Reshaping a nanobody against an XRE-family helix-turn-helix domain

The surface this nanobody covered in its model was a patch of helices and loops, where acidic side chains and lysines surrounded a few aromatic and aliphatic residues. It belongs to the XRE-family helix-turn-helix domain of a DNA-binding transcriptional regulator from Romboutsia. Every structure and every change in binding described here was computed rather than measured.

Target: MTKELRKLRTDFDYTQSDLAELLGLKQTSSYSRKENGKVAFSIEEVKKLKQIFKLSTEDVVKIFLN

Starting nanobody: QVQLQESGGGLVQAGGSLRLSCKASGISLSSYFTTWYRQAPGKERELVALILKDGDKQTVDSVKGRFTISRDNVQNTVYLEMNNLKPEDTAVYYCNARLGPDGEQYWGQGTQVTVSS

Here is the predicted structure of the unmutated complex.
Amino acid sequence: MTKELRKLRTDFDYTQSDLAELLGLKQTSSYSRKENGKVAFSIEEVKKLKQIFKLSTEDVVKIFLN
Amino acid sequence: QVQLQESGGGLVQAGGSLRLSCKASGISLSSYFTTWYRQAPGKERELVALILKDGDKQTVDSVKGRFTISRDNVQNTVYLEMNNLKPEDTAVYYCNARLGPDGEQYWGQGTQVTVSS
């Protein structure tokens, strides 16, 4: 999850700050902890990331459930 | 030599509309990640909407359905169309252009939007 998500974010040219703001997180560190696998993403956050990164359902399973 | 200039701000009644423009010189916005931010008095600057190099767009939930970002590559201008404005949207709006996550970025000077009830 962590390496795949980081590559995906950088391929789209997003900063962690961009994604924190798009997910409604108050601080970039909150997103960073989730991207590094220290805190889980919520279901609503995963839905937003699916839209943001244009992910298929299969991609979501591969990235977030593996 | 790079300049971003915002325009289109002003005073508007709640429920009204404004269209902000961010015109660039010295760079081509089609090669940049362009973002509208806003900052209300006493608050931190917050992201409002962004447009990727390929034209994909994202907006924050608080303005989704009301604000639309777009880019005109011929005019080298990024727009923020704001509809159904609320007093909570009162802020200085800034345009930012960034080459990549760690790339050089440029800021405009901002344009004031004031929404009265």

Residues are numbered sequentially along each chain, without an antibody numbering scheme. A script chose the substitutions, and each round was built on and compared with the best design so far, called the baseline.

In round 1, with L52N in place, the binder appeared in the model to outbind the starting design by a large margin. L52, in CDR2, had packed against the target's Y14, whereas the asparagine held no steady contact. A small polar residue may sit more comfortably here, but the contacts did not explain the gain. L52N joined the baseline.

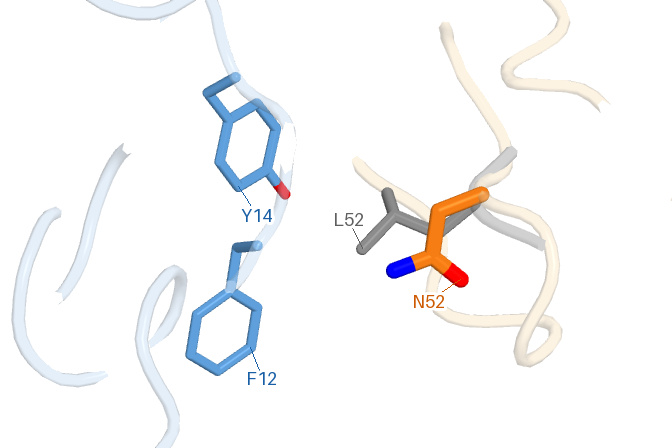
L52N near the target's F12 and Y14, with the old side chain in gray, the new one in orange and target residues in blue. Throughout, dashed lines are the polar contacts of just the one model drawn; the text goes by what most predictions agree on, which may be fewer bonds.

Our model suggested that R98N, in round 2, severely hindered recognition of the target. The CDR3 arginine had formed a salt bridge with the target's D18 and a hydrogen bond to the backbone of D13. Asparagine is shorter and uncharged, so it probably could not span that pair, and the variant could not be placed reliably. R98 stayed.

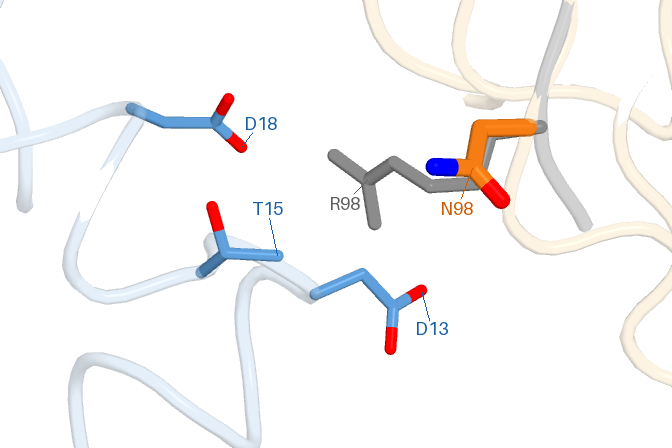
R98N laid onto the earlier design's pose, with the target's D13, T15 and D18.

In this model, round 3's K53N appeared to leave the binder worse at binding. The CDR2 lysine had paired with the target's D13, while asparagine found no lasting partner. Losing a positive charge beside that acid was the likely cost, and K53 was retained.

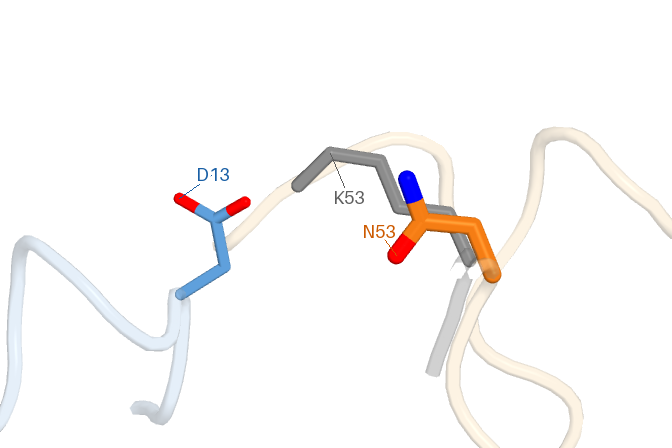
K53N beside the target's D13.

Round 4's variant, F33Q with L50Q, showed essentially unchanged predicted binding. In CDR1, Q33 kept phenylalanine's packing on the target's D13 and Y14 and added a hydrogen bond to the D13 backbone. In CDR2, Q50 traded leucine's contact with Y14 for packing and a hydrogen bond at D18. The new polar bonds may only have repaid the cost of taking these groups out of water. Neither substitution was kept.

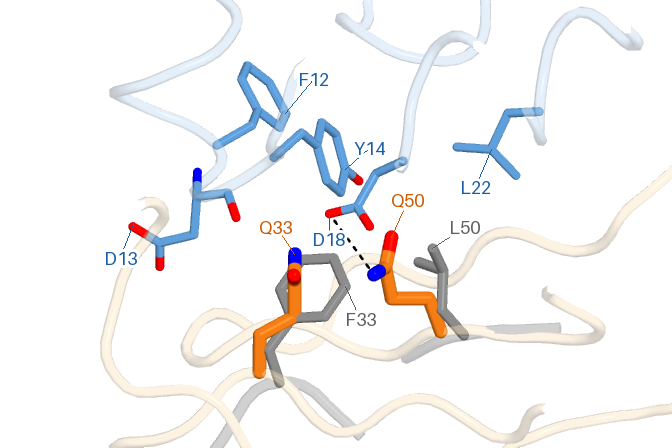
F33Q and L50Q with the target's F12, D13, Y14, D18 and L22.

P101E, in round 5, left computed binding about the same. The CDR3 proline had rested on the target's D13. Glutamate kept that contact, touched T15 and formed a salt bridge with R9, though placing an acid beside D13 may have offset the benefit. The baseline stood.

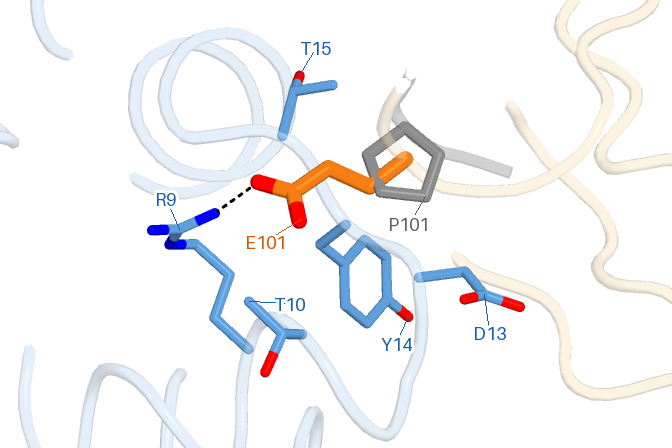
P101E with the target's R9, T10, D13, Y14 and T15.

The D56E mutant of round 6 was expected to bind less avidly than the baseline. Both acids at this CDR2 position formed a salt bridge with the target's K54, and the longer glutamate also packed against it. The contacts offered no clear reason for the decline, and D56 remained.

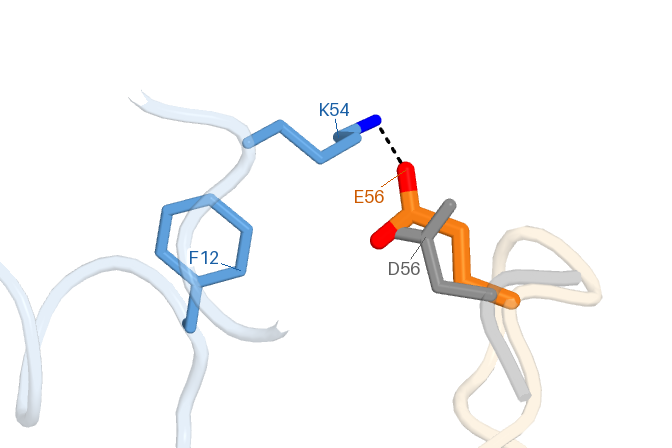
D56E near the target's F12 and K54.

With F33H and R98M in place in round 7, the binder appeared to fall far short of the baseline in the prediction. No trustworthy pose emerged to compare with the old contacts of F33 on the target's D13 and Y14, or of R98 on D13 and D18. Methionine has length but no charge, so the missing arginine was the likelier cause, although histidine's share could not be separated. Both were discarded.

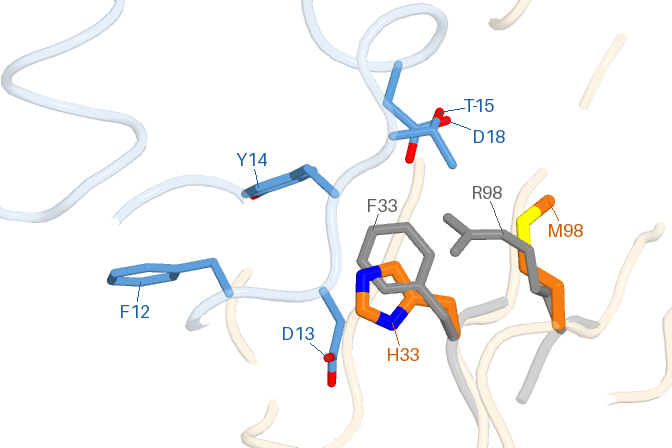
F33H and R98M laid onto the earlier design's pose, with the target's F12, D13, Y14, T15 and D18.

Our model suggested that F33G and P101T, combined in round 8, enhanced recognition. Glycine gave up the packing on the target's D13 and Y14, while threonine kept proline's contact with D13 and reached T10 too. Elsewhere, the binder's L47 and L50 settled against D18, and N52 hydrogen-bonded to the F12 backbone, though Q58 lost a hydrogen bond to Q51. The interface seemed to have shifted subtly, and this round could not credit either substitution alone. Both entered the baseline.

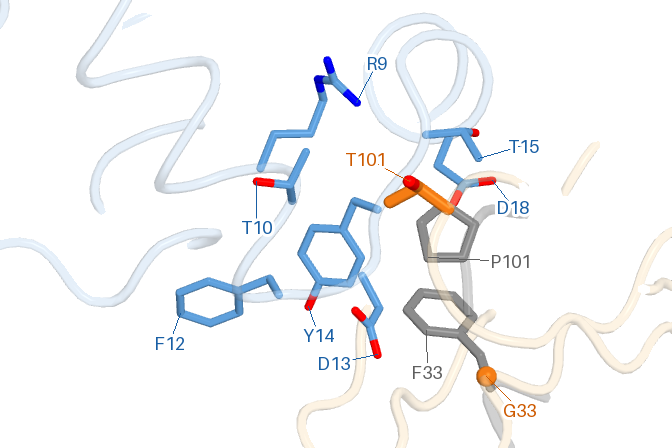
F33G and P101T with the target's R9, T10, F12, D13, Y14, T15 and D18.

In this model, round 9's Q105E left the binder no better or worse at binding. Neither residue at this CDR3 position touched the target steadily, so the added charge presumably had little to act on. It was not adopted.

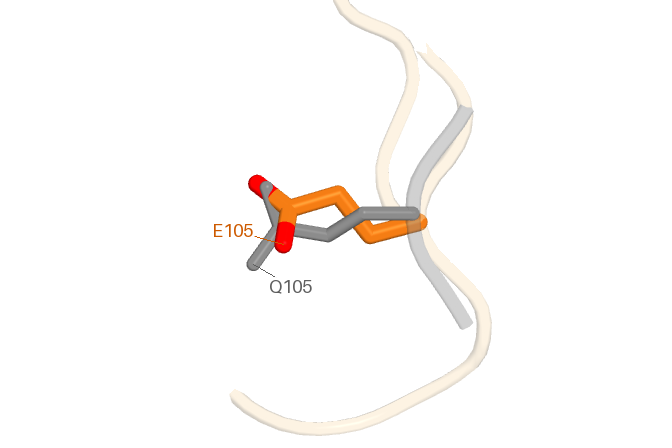
Q105E, with no target residue close enough to be drawn.

The D56N variant of round 10 showed about the same predicted binding. Asparagine lost the salt bridge with the target's K54 but kept the packing on F12 that aspartate had in this baseline. That charge pair therefore seemed to contribute little. The baseline kept D56.

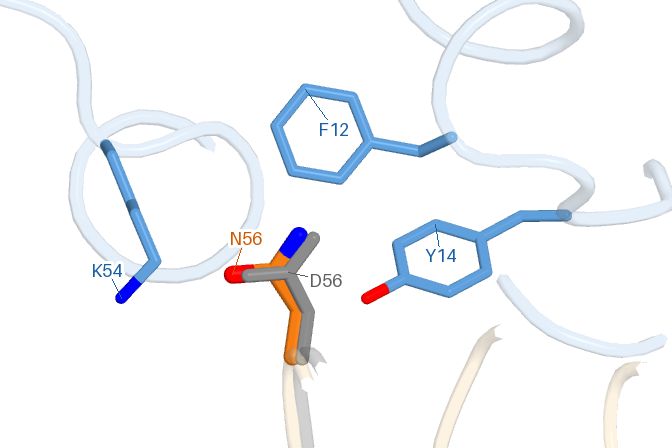
D56N with the target's F12, Y14 and K54.

N52F, in round 11, sharply weakened predicted binding. The asparagine's hydrogen bond to the target's F12 backbone disappeared, and the binder took a different pose, with F52 against I43 and K47. A bulky ring with no hydrogen-bonding group probably did not suit the original site, in keeping with asparagine's advantage over leucine. N52 stayed.

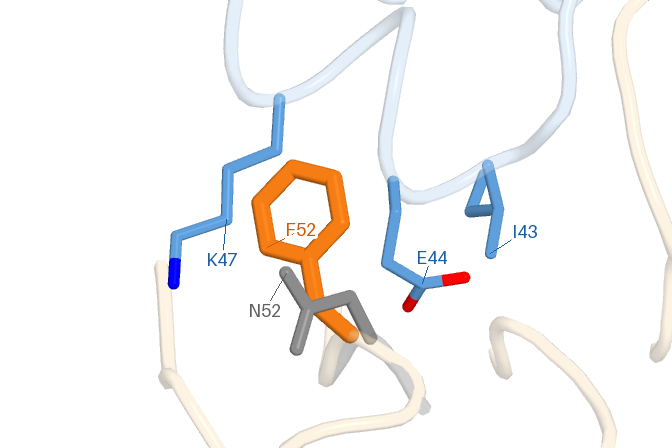
N52F with the old binder laid onto the new pose, beside the target's I43, E44 and K47.

Round 12's mutant, carrying D56N, K57T and E104P, was expected to bind much as the baseline did. N56 still packed on the target's F12 and replaced the salt bridge to K54 with a hydrogen bond. Positions 57 in CDR2 and 104 in CDR3 made no steady contact before or after, which fitted the flat result. None was carried forward.

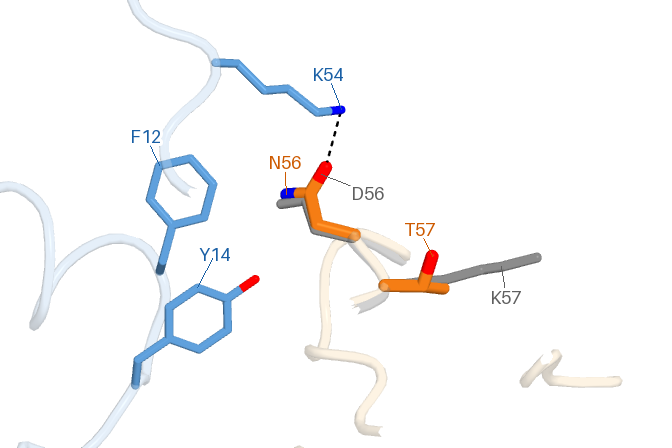
D56N and K57T near the target's F12, Y14 and K54.

With R98H in place in round 13, the binder appeared in the model to badly underperform the baseline. Arginine had been engaging the target's D13 backbone, T15 and D18, whereas the histidine variant had no dependable pose. Histidine is shorter and mostly neutral, which again suggested that this site needed both reach and positive charge. R98 was kept.

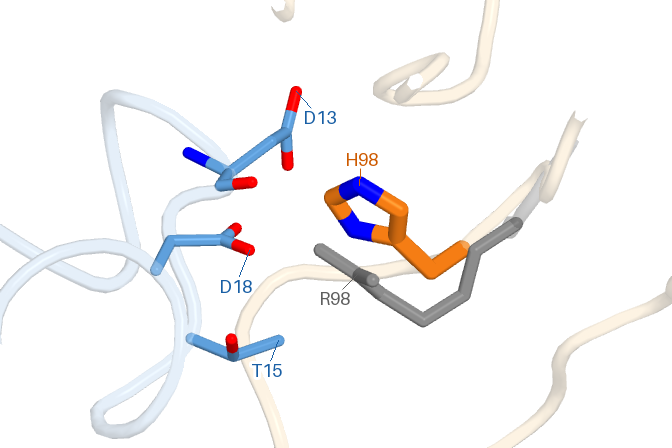
R98H with the target's D13, T15 and D18.

Our model suggested that D56N with T101P, in round 14, hindered recognition. N56 stayed on the target's F12 and again swapped its K54 salt bridge for a hydrogen bond. The restored proline touched D13 but lost threonine's contact with T10. Since D56N alone had made little difference, the result pointed to T101 as the useful residue. The baseline held.

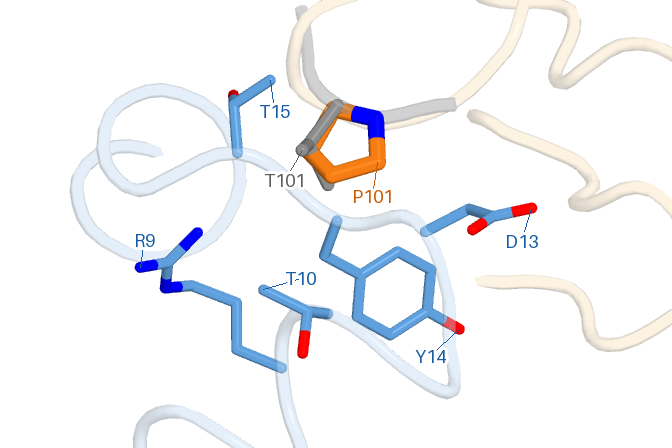
T101P with the target's R9, T10, D13, Y14 and T15.

In this model, round 15's D56N, Q58N and E104P together left the binder about as good at binding as before. In CDR2, N58 preserved glutamine's hydrogen bonds to the target's Y14 and the I52 backbone, along with its packing on L22 and I52, but no longer packed on Y14. N56 lost the K54 salt bridge, and P104 made no steady contact. The shorter amide seemed an adequate stand-in at 58, but the set was not kept.

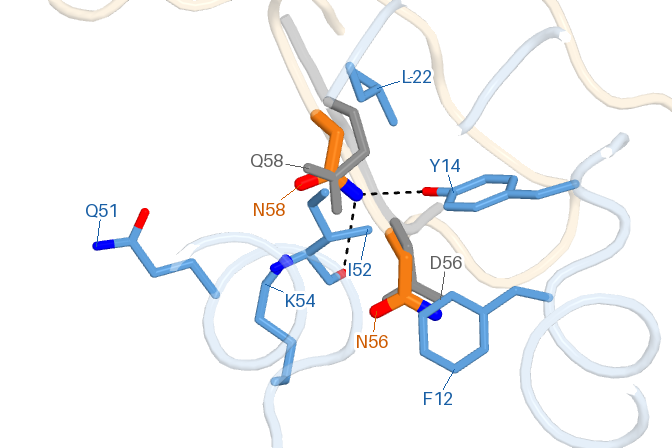
Q58N and D56N with the target's F12, Y14, L22, Q51, I52 and K54.

The Q58Y variant of round 16 showed far poorer predicted binding. Glutamine had fitted among the target's Y14, L22 and I52, making hydrogen bonds as well as packing. With tyrosine, the model could not settle on a pose, perhaps because the ring was too large for a spot that accepted either amide. It was dropped.

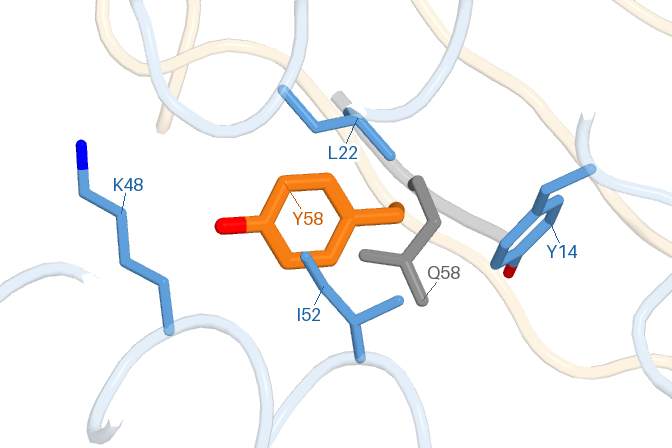
Q58Y with the target's Y14, L22, K48 and I52.

In round 17, G33L, Q58N and E104P together strengthened predicted binding. Leucine restored the packing on the target's D13 and Y14 that glycine lacked. N58 kept both hydrogen bonds and its contacts with L22 and I52, and P104 again had no steady partner. The binder's L50 also reached L22, and its K64 hydrogen-bonded to Q51. Because Q58N and E104P had been neutral alongside D56N, leucine was the likeliest contributor, though it was never tested alone. All three were kept.

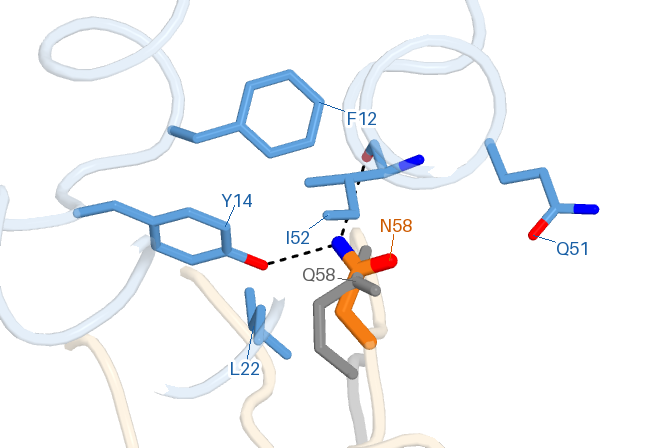
Q58N with the target's F12, Y14, L22, Q51 and I52.

That design was the best overall. It differed from the start by F33L, L52N, Q58N, P101T and E104P, and it was predicted to bind far better, with a confidently modelled interface.

Final nanobody: QVQLQESGGGLVQAGGSLRLSCKASGISLSSYLTTWYRQAPGKERELVALINKDGDKNTVDSVKGRFTISRDNVQNTVYLEMNNLKPEDTAVYYCNARLGTDGPQYWGQGTQVTVSS

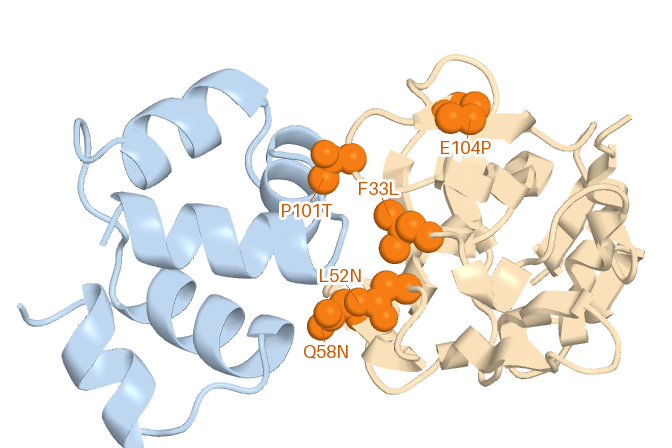
The final complex, with the target in pale blue, the binder in pale orange and the side chains that differ from the start as orange spheres.

Against this target, the predictions favored positive charge facing the acids D13 and D18. That meant arginine at binder position 98, where every variant lacking it lost a reliable pose, and lysine at 53. They also favored asparagine at 52 beside the target's F12 backbone, an amide at 58 among Y14, L22 and I52, and threonine at 101 against T10 and D13. Leucines at 33, 47 and 50 supplied packing across D13, Y14, D18, E21 and L22, though 33 and 50 tolerated a joint change to glutamine. The binder's framework residues D61 and K64, never varied, met the target's K48 and Q51.

The predictions argued against the aromatic residues tried at binder positions 52 and 58, glutamate at 56, and short or neutral replacements at 53 and 98. They were largely indifferent to the salt bridge with the target's K54 and to the substitutions tried at binder positions 57, 104 and 105.